The target is a DUF86 domain-containing protein.

Target sequence: MKVVESIMRFERHLNGALSLKDKNLSDYLVYNTIAMECFQAISSLIEIGEHVVAKNNMGFPSTYGEVFKLLYRNGAITKEEFDASLRLVFLRNLIAHEYYRIEEKELSEMIYLLEKMKKFVEKEKSSG

Starting minibinder sequence: DMKAALDHFTKFANYQMKDLKDVMSPEDIKEVKDNLKAMRKSLDKKDYKGLKYYFKRVVSILAKAQQEAMKRR

In silico complex, binder last:
Amino acid sequence: MKVVESIMRFERHLNGALSLKDKNLSDYLVYNTIAMECFQAISSLIEIGEHVVAKNNMGFPSTYGEVFKLLYRNGAITKEEFDASLRLVFLRNLIAHEYYRIEEKELSEMIYLLEKMKKFVEKEKSSG
Amino acid sequence: DMKAALDHFTKFANYQMKDLKDVMSPEDIKEVKDNLKAMRKSLDKKDYKGLKYYFKRVVSILAKAQQEAMKRR
């Protein structure tokens, strides 16, 4: 049940970002709302990753990056998904520490990388 | 366009408060709601400095709550 809530939040926030991405990004609210939607989508992705690591006894990660390292080492995600997740974790931390410094290029990158992680999320949705 | 974006952000903030209720005090929730109202007043008056100020306060409170929620897992 708890992972289902994280999956729903991932989808909600990614869809929120997608619904705004074609609006005028020079609009302060549009730009920063997309950034916050991406931040929450990445946070939800981390929660899903943590669930999979715990459920399958893959170890005890001490950082968010280690969550995805364990998933990759255990074959739960591809190399491409691993690289995407590490970049997403970095960008999430950047938003958390440097509010409103994310560039338009990085917003587009986050959406693109989050979409790459959809297959991983869908796999967990199907297996419960 | 800015009115629609504020409606979206308001909905986002409401979902966040619901998701984070276990780590947000009643004071945090009230402050977020008060700042959302202030954002709408600022937009109505075309006070874009005020709009940005209140937006940052909402984001700060929600970000702190999210970090606390993740620590508790």
């Amino acid at each position: 049940m708890k992972v289902v809530e994280s999956i729903m939040r991932f989808e909600r926030h990614l869809n929120g970002a997608l619904s705004l991405k074609d609006k005028n990004l020079s609009d302060y609210l549009v730009y920063n709302t997309i950034a916050m939607e991406c931040f929450q989508a990445i946070s939800s992705l981390i929660e899903i990753g943590e669930h999979v690591v715990a459920k399958n006894n893959m170890g005890f990660p001490s950082t968010y990056g280690e969550v995805f390292k364990l998933l990759y080492r255990n074959g739960a995600i591809t190399k491409e998904e691993f690289d995407a997740s590490l970049r997403l974790v970095f960008l999430r931390n950047l938003i958390a520490h440097e509010y409103y410094r994310i560039e338009e290029k990085e917003l587009s990158e986050m959406i693109y990388l989050l979409e790459k992680m959809k297959k991983f999320v869908e796999k967990e949705k199907s297996s419960g | 366009d800015m009115k629609a974006a504020l409606d979206h952000f308001t909905k986002f903030a409401n979902y966040q408060m619901k998701d984070l209720k276990d780590v947000m005090s009643p004071e945090d929730i009230k402050e977020v709601k008060d700042n959302l109202k202030a954002m709408r007043k600022s937009l109505d008056k075309k006070d874009y400095k005020g709009l940005k100020y209140y937006f940052k306060r909402v984001v700060s409170i929600l970000a702190k709550a999210q970090q606390e929620a993740m620590k508790r897992r």

Nothing here was measured in an experiment; all structures and binding effects are computational predictions.

## Step 1: position 9

The affinity prediction for F9E is a steep decline from the starting design. Phe9, in the binder's first helix, rests against target Thr33, whereas the glutamate variant cannot be placed reliably on the target. A plausible reason is the cost of putting a charge where a hydrophobic ring was packed. The starting sequence remains the working design.

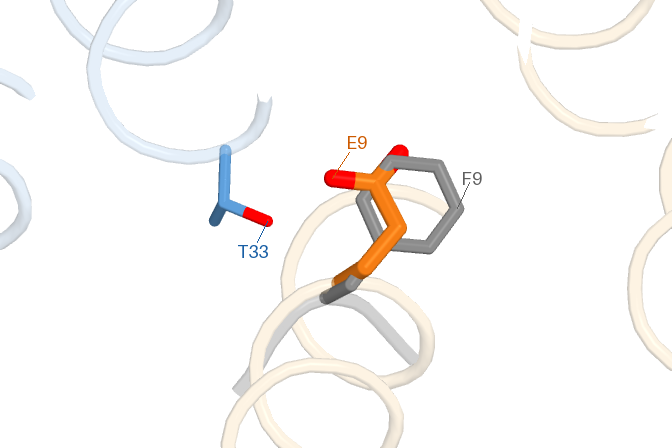
F9E beside target Thr33, with the old side chain in gray, the new one in orange and the target in blue. In every panel, a dashed line is a polar contact in that particular model; a bond that most other predictions lack is treated as absent in the text.

## Step 2: positions 8 and 70

The H8W/M70Q variant's engagement with the target is predicted to intensify. In helix 1, Trp8 keeps histidine's contacts with target Gly16 and Leu20 and its hydrogen bond to Glu37, since both rings offer an NH donor. It trades target Thr33 for Ser19. In helix 3, Met70 lay against target Ile46 and Tyr64, while Gln70 only grazes Glu47, Tyr64 and Arg92.

Elsewhere, binder Asp19 switches its salt bridge from target Arg12 to Arg9. Neither change can be credited alone, and both enter the working design.

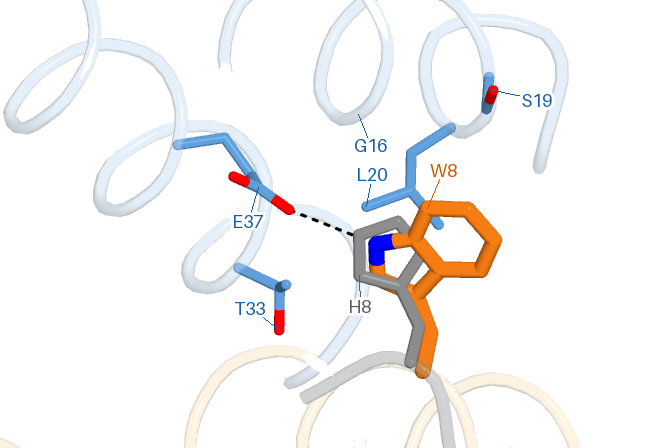
H8W among target Gly16, Ser19, Leu20, Thr33 and Glu37.

## Step 3: position 63

With A63L, the binder is expected to bind more strongly than the working design. Ala63 in helix 3 has no lasting contact with the target, but leucine reaches target Met36 and Phe39. The longer side chain probably covers a hydrophobic patch that alanine leaves open. Binder Gln70 also gains a hydrogen bond to the backbone of target Ser43. The change is kept.

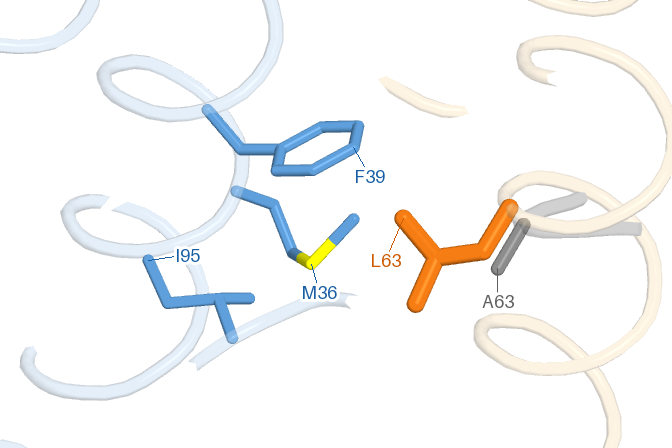
A63L with target Met36, Phe39 and Ile95.

## Step 4: positions 6, 52 and 73

L6I/K52I/R73K is a large loss for predicted binding. The isoleucines preserve the packing of binder position 6 on target Leu29 and of position 52 on target Tyr28. At the binder's tail, Arg73 formed a salt bridge with target Glu47, despite lying near the like-charged Arg9, and Lys73 finds no stable partner. Binder Trp8 also loses target Gly16 and its hydrogen bond to Glu37.

Lysine's shorter reach may contribute, though the three changes cannot be separated. None is kept.

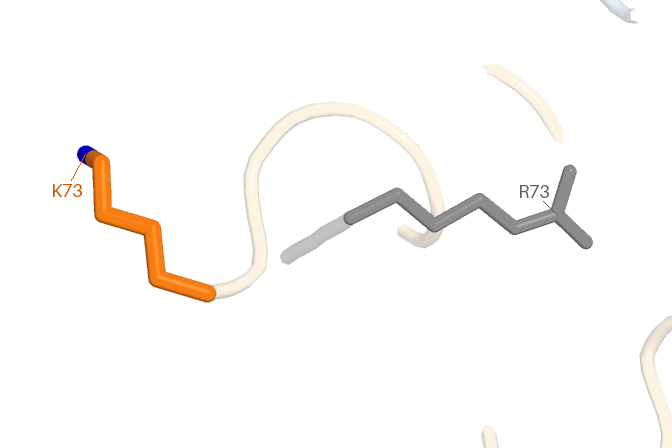
R73K with the old binder overlaid on the new pose, and no target residue near enough to draw.

## Step 5: position 19

The model suggests that D19E leaves affinity lower than before. Either acid at this helix 1 position forms a salt bridge with target Arg9, so the local contacts do not explain the drop. Farther away, binder Arg73 moves off target Arg9 and loses its salt bridge to Glu47, which may point to an indirect cost. Asp19 stays.

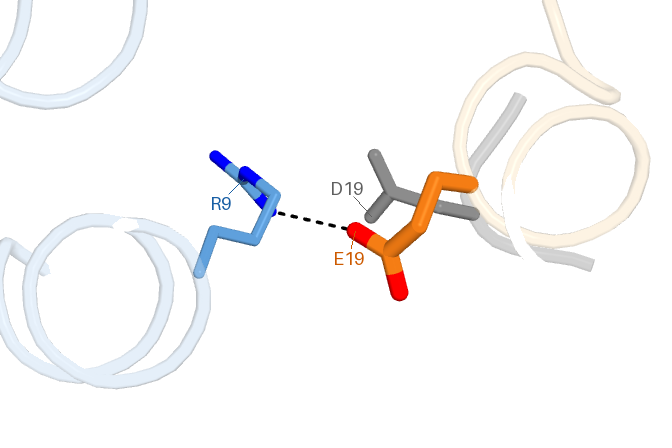
D19E next to target Arg9.

## Step 6: position 55

For F55M, computed affinity shows no real departure from the working design. Methionine at this helix 3 position meets the same target residues as phenylalanine: Tyr28, Leu29 and Asn32. The site appears to accept a flexible hydrophobic chain as readily as a ring. The working design retains Phe55.

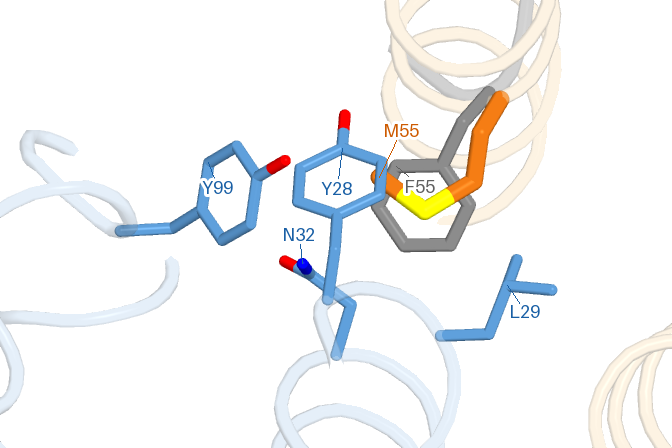
F55M with target Tyr28, Leu29, Asn32 and Tyr99.

## Step 7: positions 5, 8 and 55

With A5L/W8H/F55M, modelled engagement with the target strengthens. In helix 1, Leu5 adds target Val30 to the Leu29 contact that alanine made. The restored His8 exchanges target Ser19 for Thr33 and still bonds to Glu37, while Met55 keeps phenylalanine's partners. Binder Lys52 gains a backbone hydrogen bond with target Tyr28, and binder Val59 and Leu63 reach target Tyr99.

Because F55M alone was about neutral, fuller hydrophobic coverage by Leu5 is an attractive explanation, but it is not isolated here. All three changes carry forward.

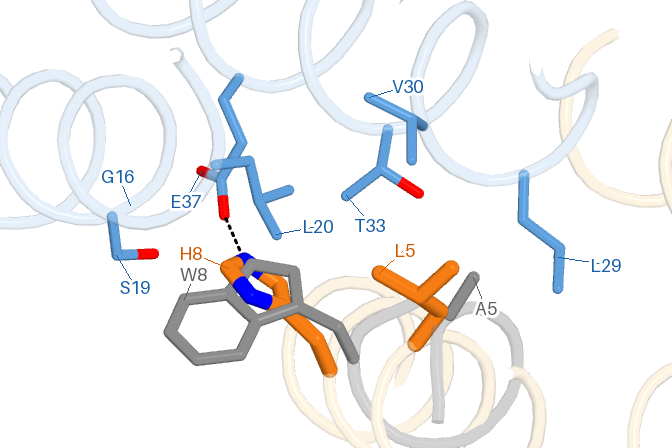
W8H and A5L with target Gly16, Ser19, Leu20, Leu29, Val30, Thr33 and Glu37.

## Step 8: position 52

The K52L binder is predicted to bind more weakly than the working design. Leucine in helix 3 still leans on target Tyr28, but the backbone hydrogen bond disappears. Binder Leu51 also loses target Leu29, and binder Val59 and Leu63 lose target Tyr99. Since leucine has the same backbone groups as lysine, this suggests a shift in how the helix sits. Lys52 stays.

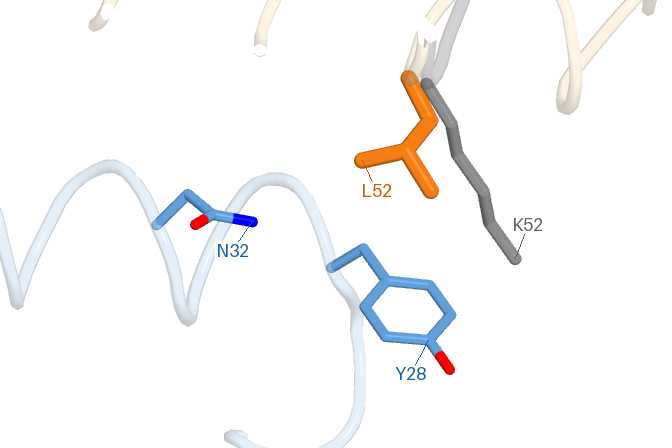
K52L near target Tyr28 and Asn32.

## Step 9: positions 16 and 66

Q16R/Q66R is a heavy loss for computed binding. In helix 1, Gln16 hydrogen-bonded to target His13; Arg16 bonds to Gln40 instead and brings its positive charge close to target Arg9. In helix 3, Arg66 keeps the contact with target Phe39, hydrogen-bonds to Gln40 and forms a salt bridge with Glu47.

Charge repulsion, along with lost helix 3 packing at target Leu29 and Tyr99, may outweigh these new polar contacts. Both glutamines remain.

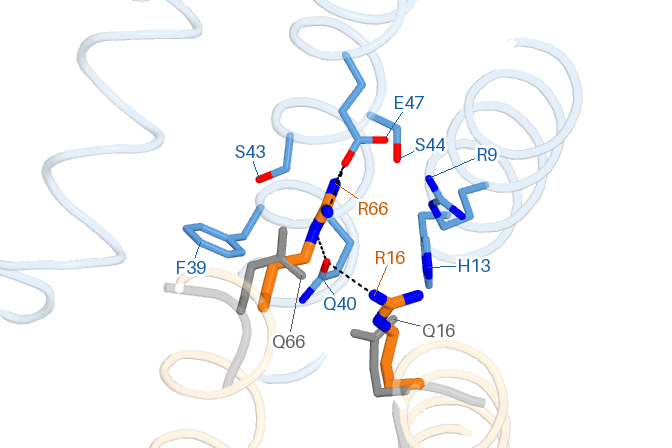
Q66R and Q16R with target Arg9, His13, Phe39, Gln40 and Glu47.

## Step 10: positions 16, 52 and 56

According to the model, Q16T/K52I/K56I lowers affinity. The shorter Thr16 only brushes target His13 and Gln40, without glutamine's hydrogen bond. Ile52 touches target Tyr28 but, like leucine, lacks the backbone bond. Ile56 in helix 3 finds target Tyr100, where lysine merely skimmed Tyr28. That added packing apparently does not offset the losses, and the working design is unchanged.

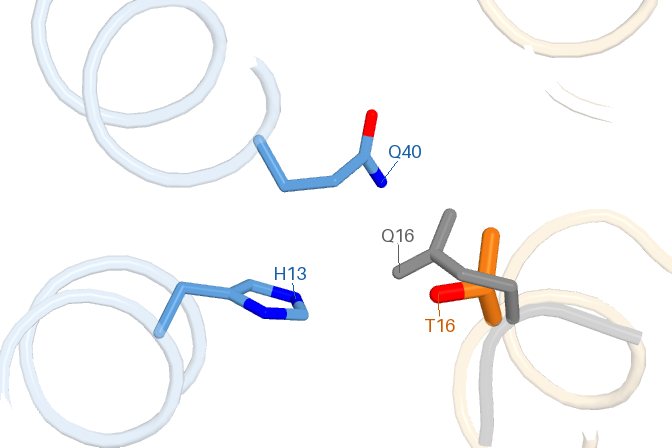
Q16T beside target His13 and Gln40.

## Step 11: positions 5 and 66

Predicted affinity for L5F/Q66N falls far below that of the working design. Phe5 keeps target Leu29 but swaps Val30 for Thr33, which binder His8 no longer touches. Asn66 stays on target Phe39 and hydrogen-bonds to Gln40. Binder Gln16 loses its bond to target His13, and binder Lys52 its backbone bond with target Tyr28. The bulky ring may unsettle neighbouring contacts, although Q66N could share the blame. Neither change is kept.

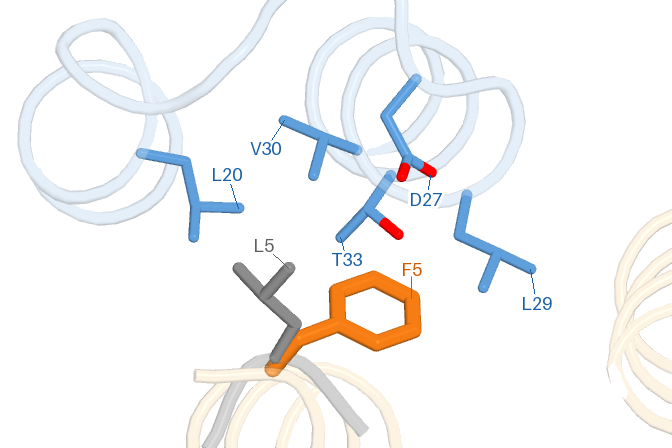
L5F with target Leu20, Asp27, Leu29, Val30 and Thr33.

## Step 12: positions 5 and 15

The L5F/Y15I variant's engagement is expected to fade sharply. Here Phe5 adds target Leu20 and Thr33 to leucine's partners. Further along helix 1, Tyr15 spanned target Arg9, Arg12 and His13, while the smaller Ile15 reaches only Arg12.

Binder Lys52 again loses its backbone bond, so both Phe5 variants hint that a ring disturbs this end of the interface, though neither tests it alone. Leu5 and Tyr15 stay.

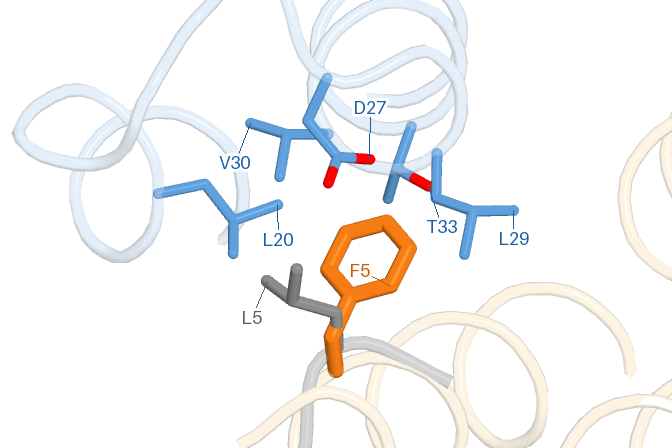
L5F among target Leu20, Asp27, Leu29, Val30 and Thr33.

## Step 13: positions 62 and 70

With L62R/Q70N, the binder is computed to bind far more weakly. No dependable bound arrangement emerges, so only the old helix 3 contacts offer clues. Leu62 lightly touched target Met36, and Gln70 hydrogen-bonded to target Arg92. Arginine may put a charge in nonpolar surroundings, and asparagine may be too short for the bond. Both changes are dropped.

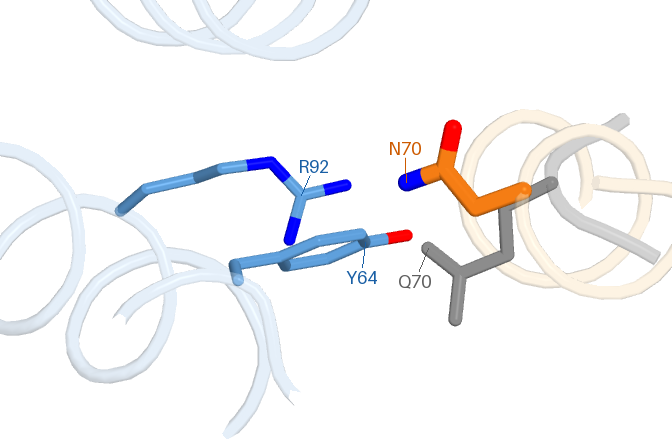
Q70N with target Tyr64 and Arg92.

## Step 14: positions 59 and 70

V59I/Q70E is a gain for predicted binding. In helix 3, Ile59 keeps valine's contacts with target Met36 and Tyr99 and extends to Asn32. Glu70 turns the hydrogen bond with target Arg92 into a salt bridge and adds a hydrogen bond to Tyr64. Snugger packing and a complementary charge could each help, and their shares are unknown. Both changes join the working design.

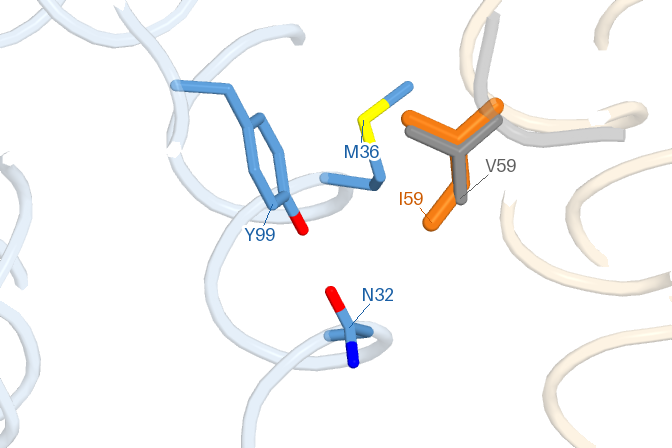
V59I beside target Asn32, Met36 and Tyr99.

## Step 15: positions 5, 12 and 62

The model puts affinity for L5S/F12Y/L62Q much lower than before. Leu5 covered target Lys23, Leu29 and Val30, but the small, polar Ser5 retains only Leu29. Tyr12 in helix 1 matches phenylalanine's contacts with target His13, Met36, Glu37 and Gln40, while Gln62 gives up a faint contact with target Met36. Binder Lys52 loses its backbone bond too.

Reduced hydrophobic packing is a likely cause, though a cost from the tyrosine hydroxyl cannot be excluded. None of the changes is kept.

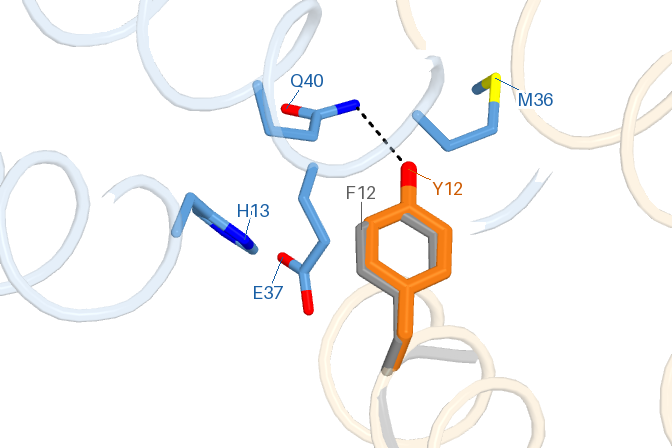
F12Y with target His13, Met36, Glu37 and Gln40.

## Step 16: positions 8 and 9

The affinity prediction for H8F/F9W is about level with the working design. Phe8 cannot form histidine's hydrogen bond to target Glu37, but keeps its packing and adds Ser19. Trp9 stays on target Thr33 and also reaches Met36, while binder Gln16 loses its bond to target His13. Extra packing may balance the lost hydrogen bonds. His8 and Phe9 remain.

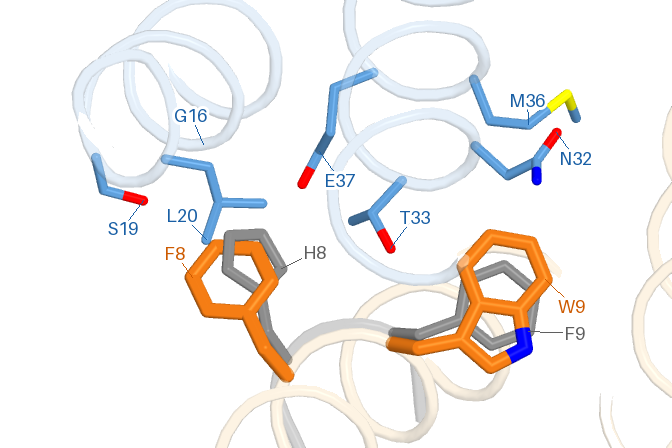
H8F and F9W with target Gly16, Ser19, Leu20, Asn32, Thr33, Met36 and Glu37.

## The resulting design and what the target favors

The best design comes from step 14 and differs from the start by A5L/F55M/V59I/A63L/M70E. It is predicted to bind far better than the starting design, with a confidently modelled interface.

Final sequence: DMKALLDHFTKFANYQMKDLKDVMSPEDIKEVKDNLKAMRKSLDKKDYKGLKYYMKRVISILLKAQQEAEKRR

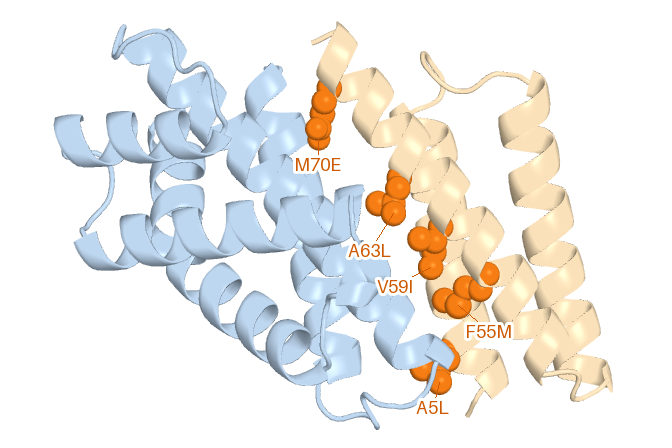
The whole final complex, with the target in pale blue, the binder in pale orange and side chains that differ from the start as orange spheres.

The predictions favor a hydrophobic face shared by binder helices 1 and 3. In helix 1, Leu5 covers target Leu29 and Val30, and aromatic residues at binder positions 8, 9 and 12 lie across target His13, Leu20, Thr33 and Met36. In helix 3, methionine or phenylalanine at 55 suits target Tyr28 and Leu29, while binder Ile59 and Leu63 gather around target Met36. A63L is the only change that improves predicted binding when tested alone.

Around this face, the predictions favor matched polar partners: binder Gln16 with target His13 and Gln40, binder Asp19 with target Arg9, binder Glu70 with target Tyr64 and Arg92, and binder Arg73 with target Glu47 and Glu50. They also favor keeping binder Tyr15 over target Arg9, Arg12 and His13, and binder Lys52 beside target Tyr28.

On the binder, single changes argue against glutamate at 9 or 19 and leucine at 52. Combined changes argue, less specifically, against phenylalanine or serine at 5, polar or charged residues at 62, and replacing Tyr15, Gln16, Gln66 or Arg73.